Designing an antibody Fv against the ribonuclease VapC

The target is the ribonuclease VapC from Pseudomonadota, a protein best known as the toxin half of a bacterial toxin-antitoxin pair; the chain used here may be one domain of it.

Target sequence: MLIDTDVLIWLAKNNANAQKLLLNQHAKYLSAVTYMEMLQGMRNKQEMHAFLKHLPAYNYNILPINEQISQTACQLVADYALSHAMQMGDALIASTALHHGLPLFSANHKHFGFIDGLQLQKFCV

The binder is an antibody Fv, with a heavy variable domain (VH) and a light variable domain (VL), each numbered sequentially from its own first residue.

Starting design, VH and VL: VH: EVQLVESGPGLVQPSQSLSITCTVSGFSGPAFRDHWVRQSPGKGLEWLGVIALFDVINYNAAFISRLSITKDNSKSQVFFKMNSLQPNDTAVYYCDRRNNFRGYESYWGQGTLVTVSA VL: DVLMTQSPLSLPVSLGDQASISCRSSQTLLNSNGYTYLEWYLQKPGQSPKLLIYKVSNRVYGVPDRFSGSGSGTDFTLKISRVEAEDLGVYYCFQSTHDPPTFGGGTKLEIK

The site on the target is mostly helical. Its greasy part includes I9, W10, A12, M38 and F51, while K13, E37 and E47 add charge around it, and a loop of M42, R43 and N44 lies alongside. VH covers most of this surface, and VL meets mainly the loop. The structures and the effects on binding described here all come from a prediction model's view of the interface, not from laboratory measurement.

The first mutant combines G to H at position 29 of VH, A to G at position 52 of VH and P to Y at position 101 of VL. The modelled interface is essentially unchanged, and the working design stays as it is. In CDR-H2, VH A52 rests against target E47, and glycine leaves only a faint contact there, as expected from losing a methyl group. VH H29 finds no lasting partner, and VL Y101 just grazes R43. VH F32 also shifts from I9, G41 and M42 towards K13.

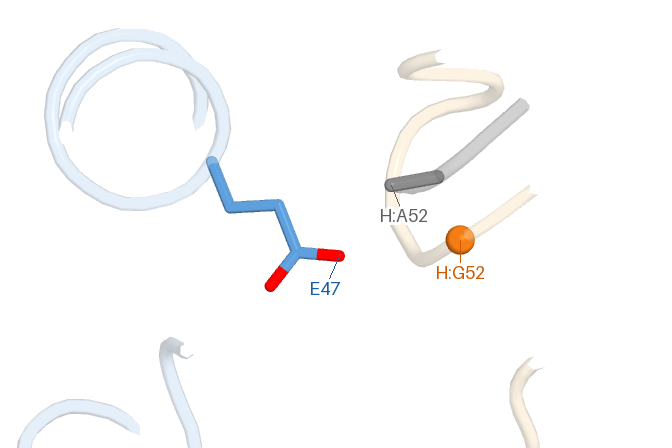
Close-up of A to G at position 52 of VH, with target residue E47; the old side chain is gray, the new one orange and the target blue. The close-ups each come from a single predicted structure, whose polar contacts are dashed; a bond that most other predictions lack is treated as absent in the text.

The next mutant carries F to N at position 27 of VH and Y to W at position 37 of VL. The modelled interface deteriorates sharply, so neither substitution is kept. VL Y37, in CDR-L1, lies against target R43, whereas VH F27 has no lasting target contact. The mutant has no reliable predicted placement, so its new contacts cannot be read. One possible reason is that polar asparagine replaces a large aromatic at position 27 and disturbs CDR-H1 itself.

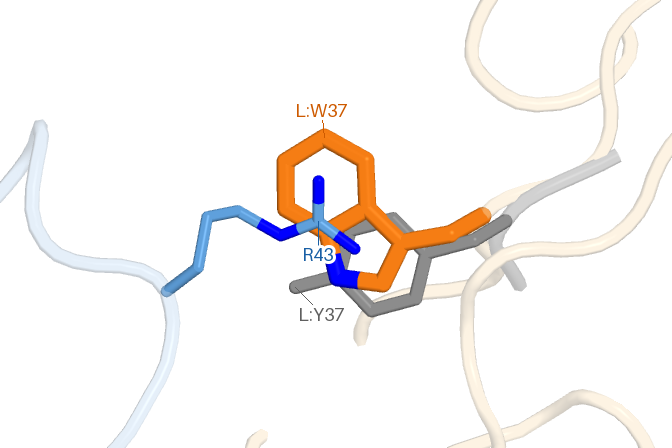
Close-up of Y to W at position 37 of VL, with target residue R43.

Another mutant joins three VH substitutions: F to L at position 27, G to I at position 29 and L to Q at position 53. It is expected to be a much weaker binder, and the working design stands. The clearest contact at stake is VH L53 in CDR-H2, which sits against target I9, A12 and K13. Glutamine is polar and probably suits the greasy part of that surface less well, but the two CDR-H1 changes may share the blame.

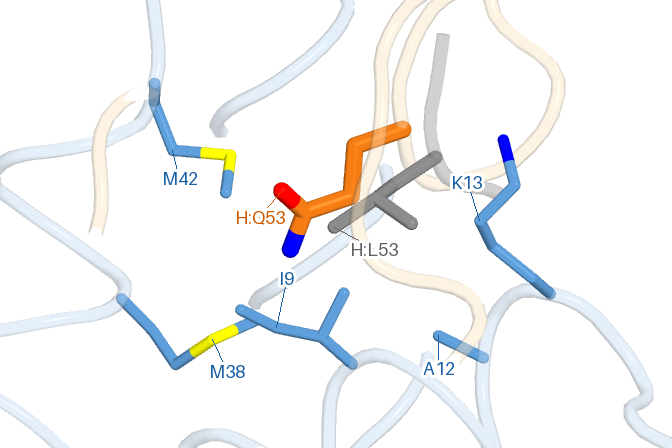
Close-up of L to Q at position 53 of VH, laid onto the earlier design's pose, with target residues I9, A12, K13, M38 and M42.

Three further VH substitutions come together: A to G at position 31, F to L at position 32 and G to I at position 103. The modelled interface holds level, and nothing is carried forward. VH F32 touches target I9, G41 and M42; the smaller leucine keeps only I9. VH G31 gains a backbone hydrogen bond to K13, while the salt bridge from VH D34 to K13 disappears. These gains and losses may offset one another. Position 103 has no lasting target contact either way.

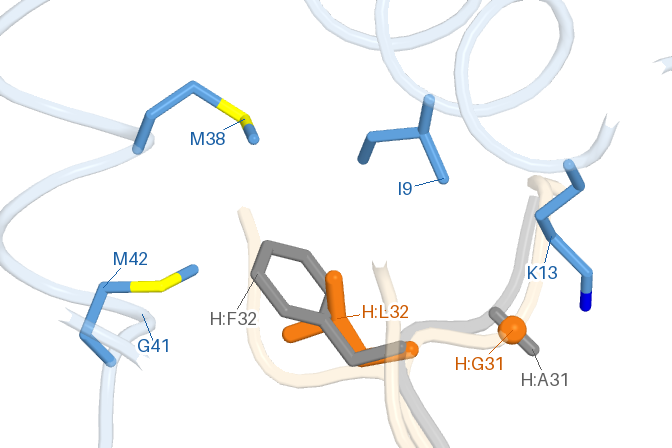
Close-up of F to L at position 32 and A to G at position 31 of VH, with target residues I9, K13, M38, G41 and M42.

In this mutant, R to H at position 97 and F to W at position 101 of VH accompany Y to W at position 37 of VL. Predicted binding is about the same, and the working design does not change. VH F101, in CDR-H3, contacts target T5 and I9; the larger tryptophan also reaches D6 and E37. VH R97 places a positive charge near that of K13, and histidine leaves only a light touch. VL W37 keeps the contact with R43, so tryptophan there is not ruinous in itself. Why the wider contact of W101 brings no predicted gain is unclear.

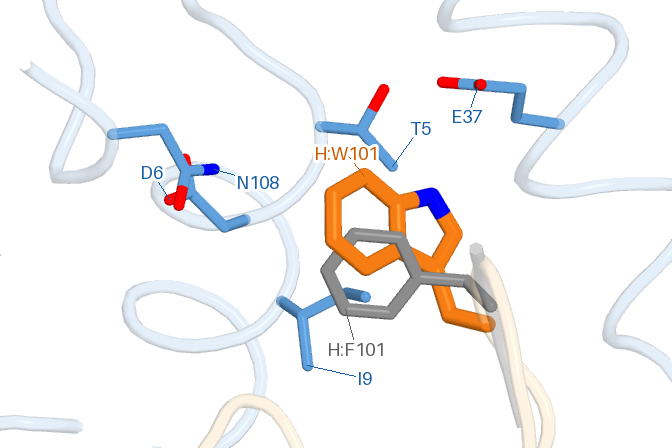
Close-up of F to W at position 101 of VH, with target residues T5, D6, I9, E37 and N108.

Next come F to Y at position 54, F to Y at position 101 and R to F at position 102, all in VH. The modelled interface deteriorates badly, and the working design is retained. VH F54 fills a pocket-like patch of target A12, M38, A50, F51 and H54, while VH R102 forms salt bridges with D4, E37 and D90. Phenylalanine cannot replace those charge pairings, which may explain part of the loss. The added hydroxyls on the two tyrosines may also matter, and the mutant does not separate these effects.

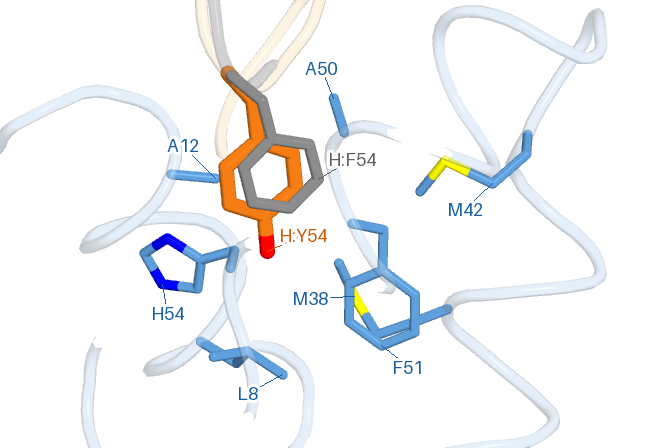
Close-up of F to Y at position 54 of VH, with target residues L8, A12, M38, M42, A50, F51 and H54.

VH then takes A to F at position 31, F to L at position 54 and V to F at position 56. This mutant is expected to be a far weaker binder and is set aside. VH V56 lies against target Q46 and E47, next to the area covered by F54. Leucine lacks the aromatic ring of F54, while the phenylalanines at 31 and 56 add bulk, so the sizes may no longer match the surface. No dependable pose remains to show which change matters most.

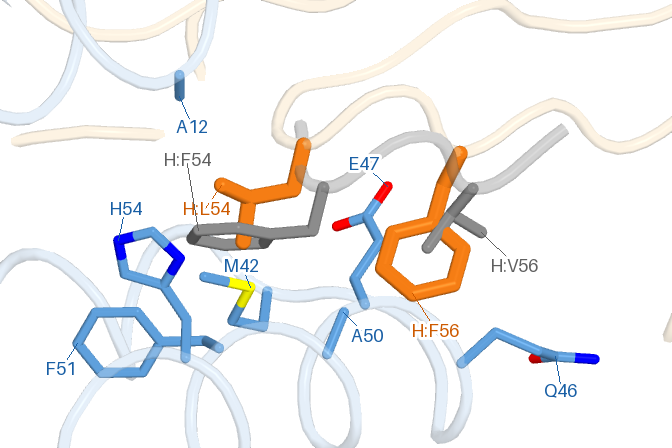
Close-up of F to L at position 54 and V to F at position 56 of VH, with target residues A12, M42, Q46, E47, A50, F51 and H54.

The G to H substitution at position 29 of VH and P to Y at position 101 of VL return, now with N to A at position 100 of VH. The modelled interface improves, and this mutant becomes the working design. VH N100 only brushes target G41, and alanine has no lasting contact. Elsewhere, the backbones of VH P30 and L53 gain hydrogen bonds to K13 and E47. The earlier mutant with the same H29 and Y101 also had A52G and was level, so the benefit may come from A100, from keeping A52, or from both.

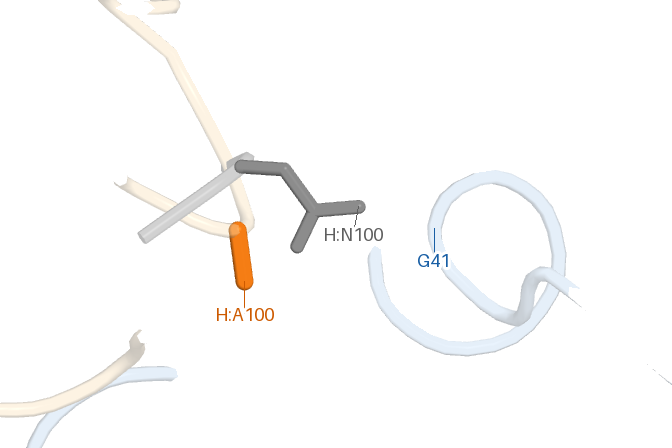
Close-up of N to A at position 100 of VH, with target residue G41.

On this new background, L to K at position 53 of VH is paired with S to T at position 96 of VL. Predicted binding falls steeply, and both substitutions are dropped. VH L53 now sits beside target E47, with a backbone hydrogen bond to it, and VL S96 hydrogen-bonds to R43 through both side chain and backbone. A lysine might be expected to suit E47, but its charge also lies near K13, which could be unfavorable. Threonine's extra bulk at the R43 contact is another possible cause.

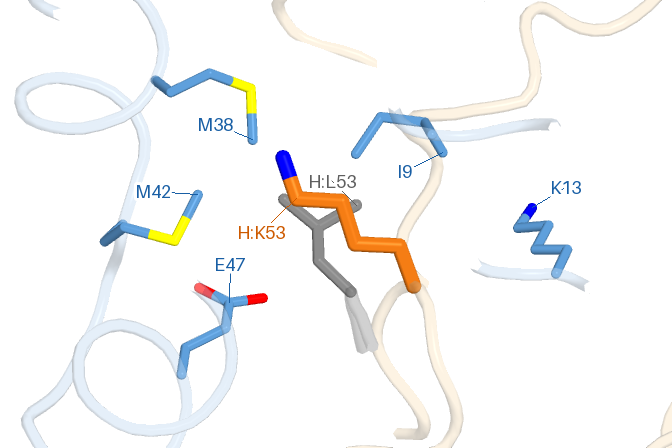
Close-up of L to K at position 53 of VH, laid onto the earlier design's pose, with target residues I9, K13, M38, M42 and E47.

The following mutant has G to D at position 103 of VH, with N to H at position 31 and D to L at position 99 of VL. It is expected to be a stronger binder and becomes the working design. VL N31, in CDR-L1, has no lasting target contact, but the histidine side chain hydrogen-bonds to the backbone of R43. That added polar contact plausibly helps. VL L99 only skims N44, and VH D103 stays clear of the target. VH L53 loses its contacts with E47, while VH F101 regains I9.

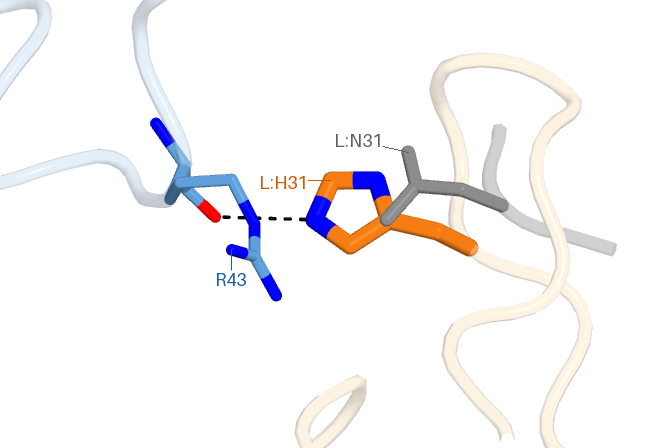
Close-up of N to H at position 31 of VL, with target residue R43.

Two VH substitutions are made here: F to Q at position 54 and F to Y at position 101. The modelled interface collapses, and the working design is unchanged. VH F54 covers target A12, M38, F51 and H54, and VH F101 meets I9 and G41. Glutamine has neither the ring nor the greasy character of phenylalanine, a likely reason for the loss, though the tyrosine at 101 may contribute.

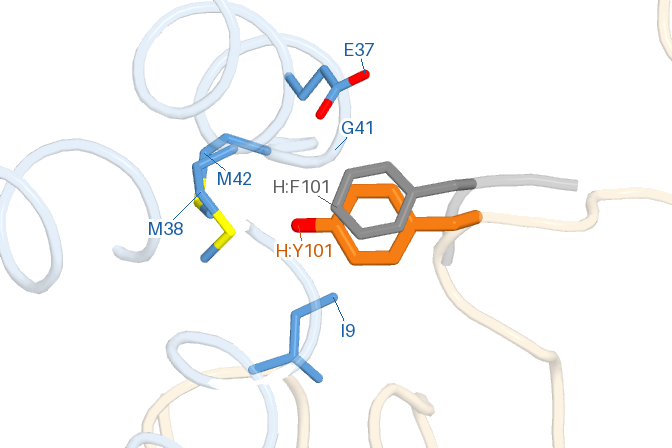
Close-up of F to Y at position 101 of VH, with target residues I9, E37, M38, G41 and M42.

P to N at position 30, F to W at position 32 and V to H at position 56 are combined in VH. Predicted binding is much weaker, so none is carried forward. VH P30 leans on target D6, I9 and W10, and asparagine loses all three, perhaps because it is too polar for I9 and W10. VH W32 makes a backbone hydrogen bond to K13, and VH H56 still contacts Q46 and E47. The hydrogen bond from VH N58 to Q46 is also lost.

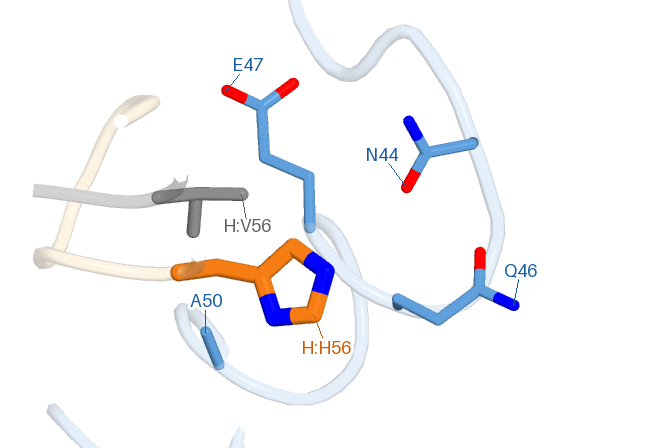
Close-up of V to H at position 56 of VH, with target residues N44, Q46, E47 and A50.

S to Y at position 106 of VH is now tested with P to S at position 100 of VL. The modelled interface improves again, and the mutant becomes the working design. Neither position has a lasting target contact before or after the change. The contacts therefore do not explain the gain; an indirect effect on loop shape or on how the domains pair is possible, but not shown.

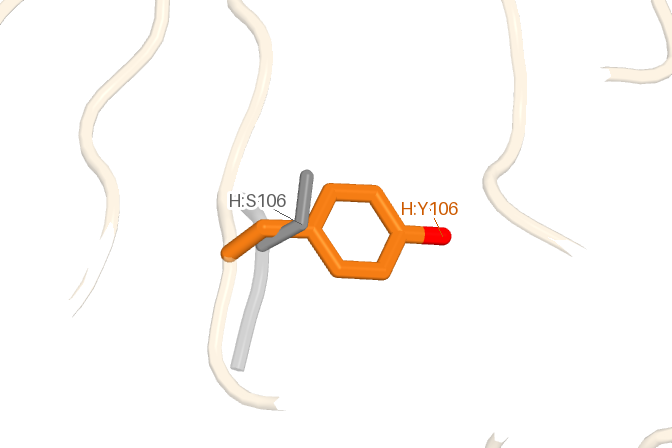
Close-up of S to Y at position 106 of VH; no target residue is close enough to be drawn.

R to N at position 33 and V to K at position 56 of VH are joined by Y to Q at position 37 of VL. The modelled interface deteriorates severely, and the working design stays. VH R33, in CDR-H1, forms a salt bridge with target E47, hydrogen-bonds to the backbone of G41 and lies against R43 despite the matching charge. Asparagine is shorter and uncharged, so it cannot replace the salt bridge. Changes at the two other contact positions may add to the damage.

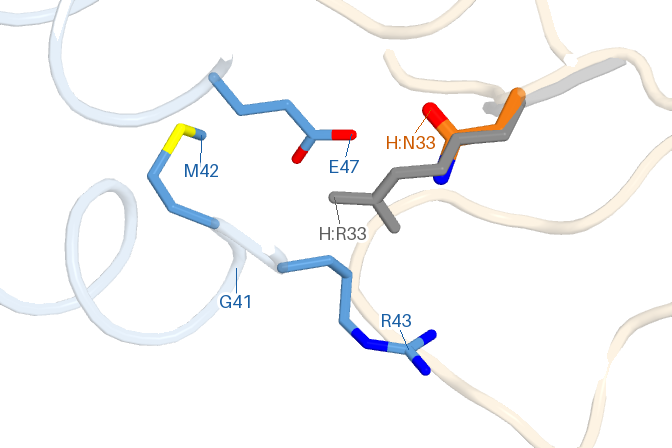
Close-up of R to N at position 33 of VH, laid onto the earlier design's pose, with target residues G41, M42, R43 and E47.

A VH mutant unites H to L at position 29, R to I at position 33 and F to Q at position 54. It is expected to be a far weaker binder, and the substitutions are discarded. Isoleucine removes the charge that pairs with target E47, while glutamine replaces the ring set among A12, M38, F51 and H54. Either loss could be costly. VH H29 makes only slight contact with W10, so it seems a less likely source.

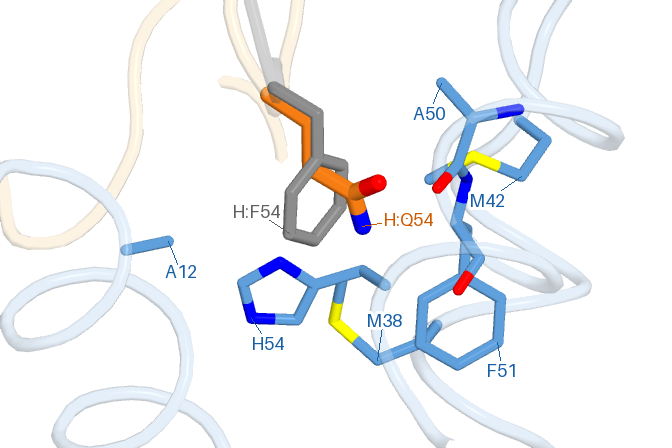
Close-up of F to Q at position 54 of VH, laid onto the earlier design's pose, with target residues A12, M38, M42, A50, F51 and H54.

S to N at position 28, R to K at position 33 and V to L at position 56 also meet in one VH mutant. Here too the modelled interface worsens greatly, and the working design is kept. Lysine preserves the positive charge of VH R33 but has fewer hydrogen-bonding groups, so it may not serve target E47 and G41 together. Leucine is larger than valine beside Q46 and E47, and VH S28 merely grazes W10. The cause remains shared among the three.

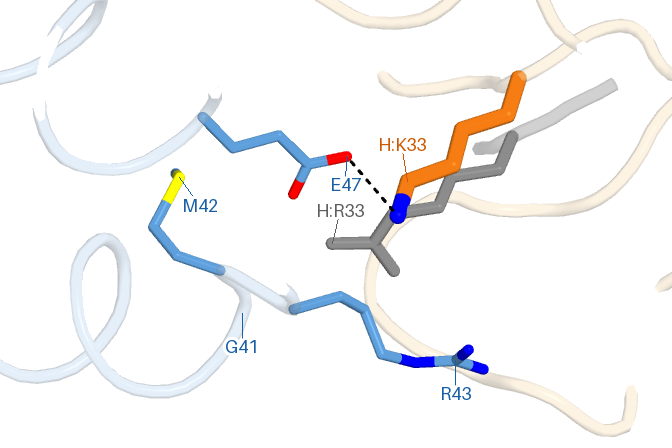
Close-up of R to K at position 33 of VH, with target residues G41, M42, R43 and E47.

The best design overall is therefore the one that gains S106Y in VH and P100S in VL, on top of G29H, N100A and G103D in VH and N31H, D99L and P101Y in VL. It is predicted to bind far better than the starting design, with a confidently modelled interface.

Final design, VH and VL: VH: EVQLVESGPGLVQPSQSLSITCTVSGFSHPAFRDHWVRQSPGKGLEWLGVIALFDVINYNAAFISRLSITKDNSKSQVFFKMNSLQPNDTAVYYCDRRNAFRDYEYYWGQGTLVTVSA VL: DVLMTQSPLSLPVSLGDQASISCRSSQTLLHSNGYTYLEWYLQKPGQSPKLLIYKVSNRVYGVPDRFSGSGSGTDFTLKISRVEAEDLGVYYCFQSTHLSYTFGGGTKLEIK

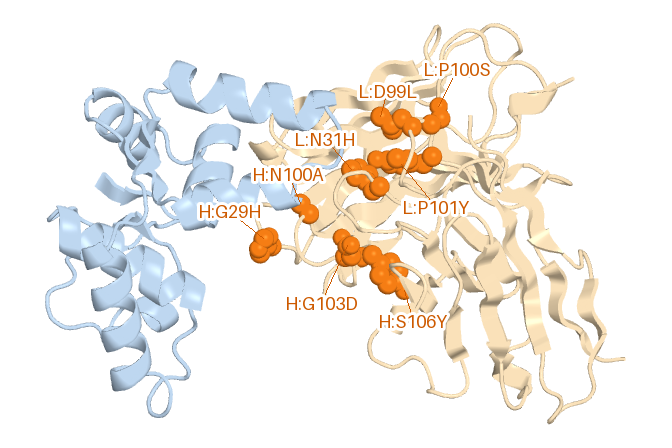
The whole final complex, with the target pale blue, the binder pale orange and the side chains that differ from the start shown as orange spheres.

For this target, the predictions favor a VH-centered interface. At VH position 54 they favor phenylalanine against A12, M38, F51 and H54: mutants with tyrosine, leucine or glutamine there all fare far worse, though always with other substitutions present. At VH position 33 they favor arginine, which serves E47 and the backbone of G41 together; asparagine, isoleucine and lysine appear only in much weaker mutants, again never alone. Valine at VH position 56 is the safest choice beside Q46 and E47, since every mutant that replaces it does badly, but its own share is unresolved.

VH position 101 calls for a large aromatic near T5 and I9. Phenylalanine serves well and tryptophan is tolerated, while tyrosine is seen only alongside changes at F54. Proline at VH position 30 suits I9 and W10, and polar asparagine is a doubtful replacement. VH position 32 is more forgiving, as leucine holds level in one combination. At VH position 53, leucine is the prudent choice over glutamine or lysine.

On VL, the loop around R43 favors small, polar S96 and a histidine at position 31, with an aromatic at position 37, where tryptophan is tolerated in one mutant. The main things to avoid are polar replacements in the greasy contacts, loss of the arginine at VH position 33, and several changes at once among the main contact residues. The predicted gains come instead from substitutions at the edge of the interface or away from it, and not all of them can be explained by contacts.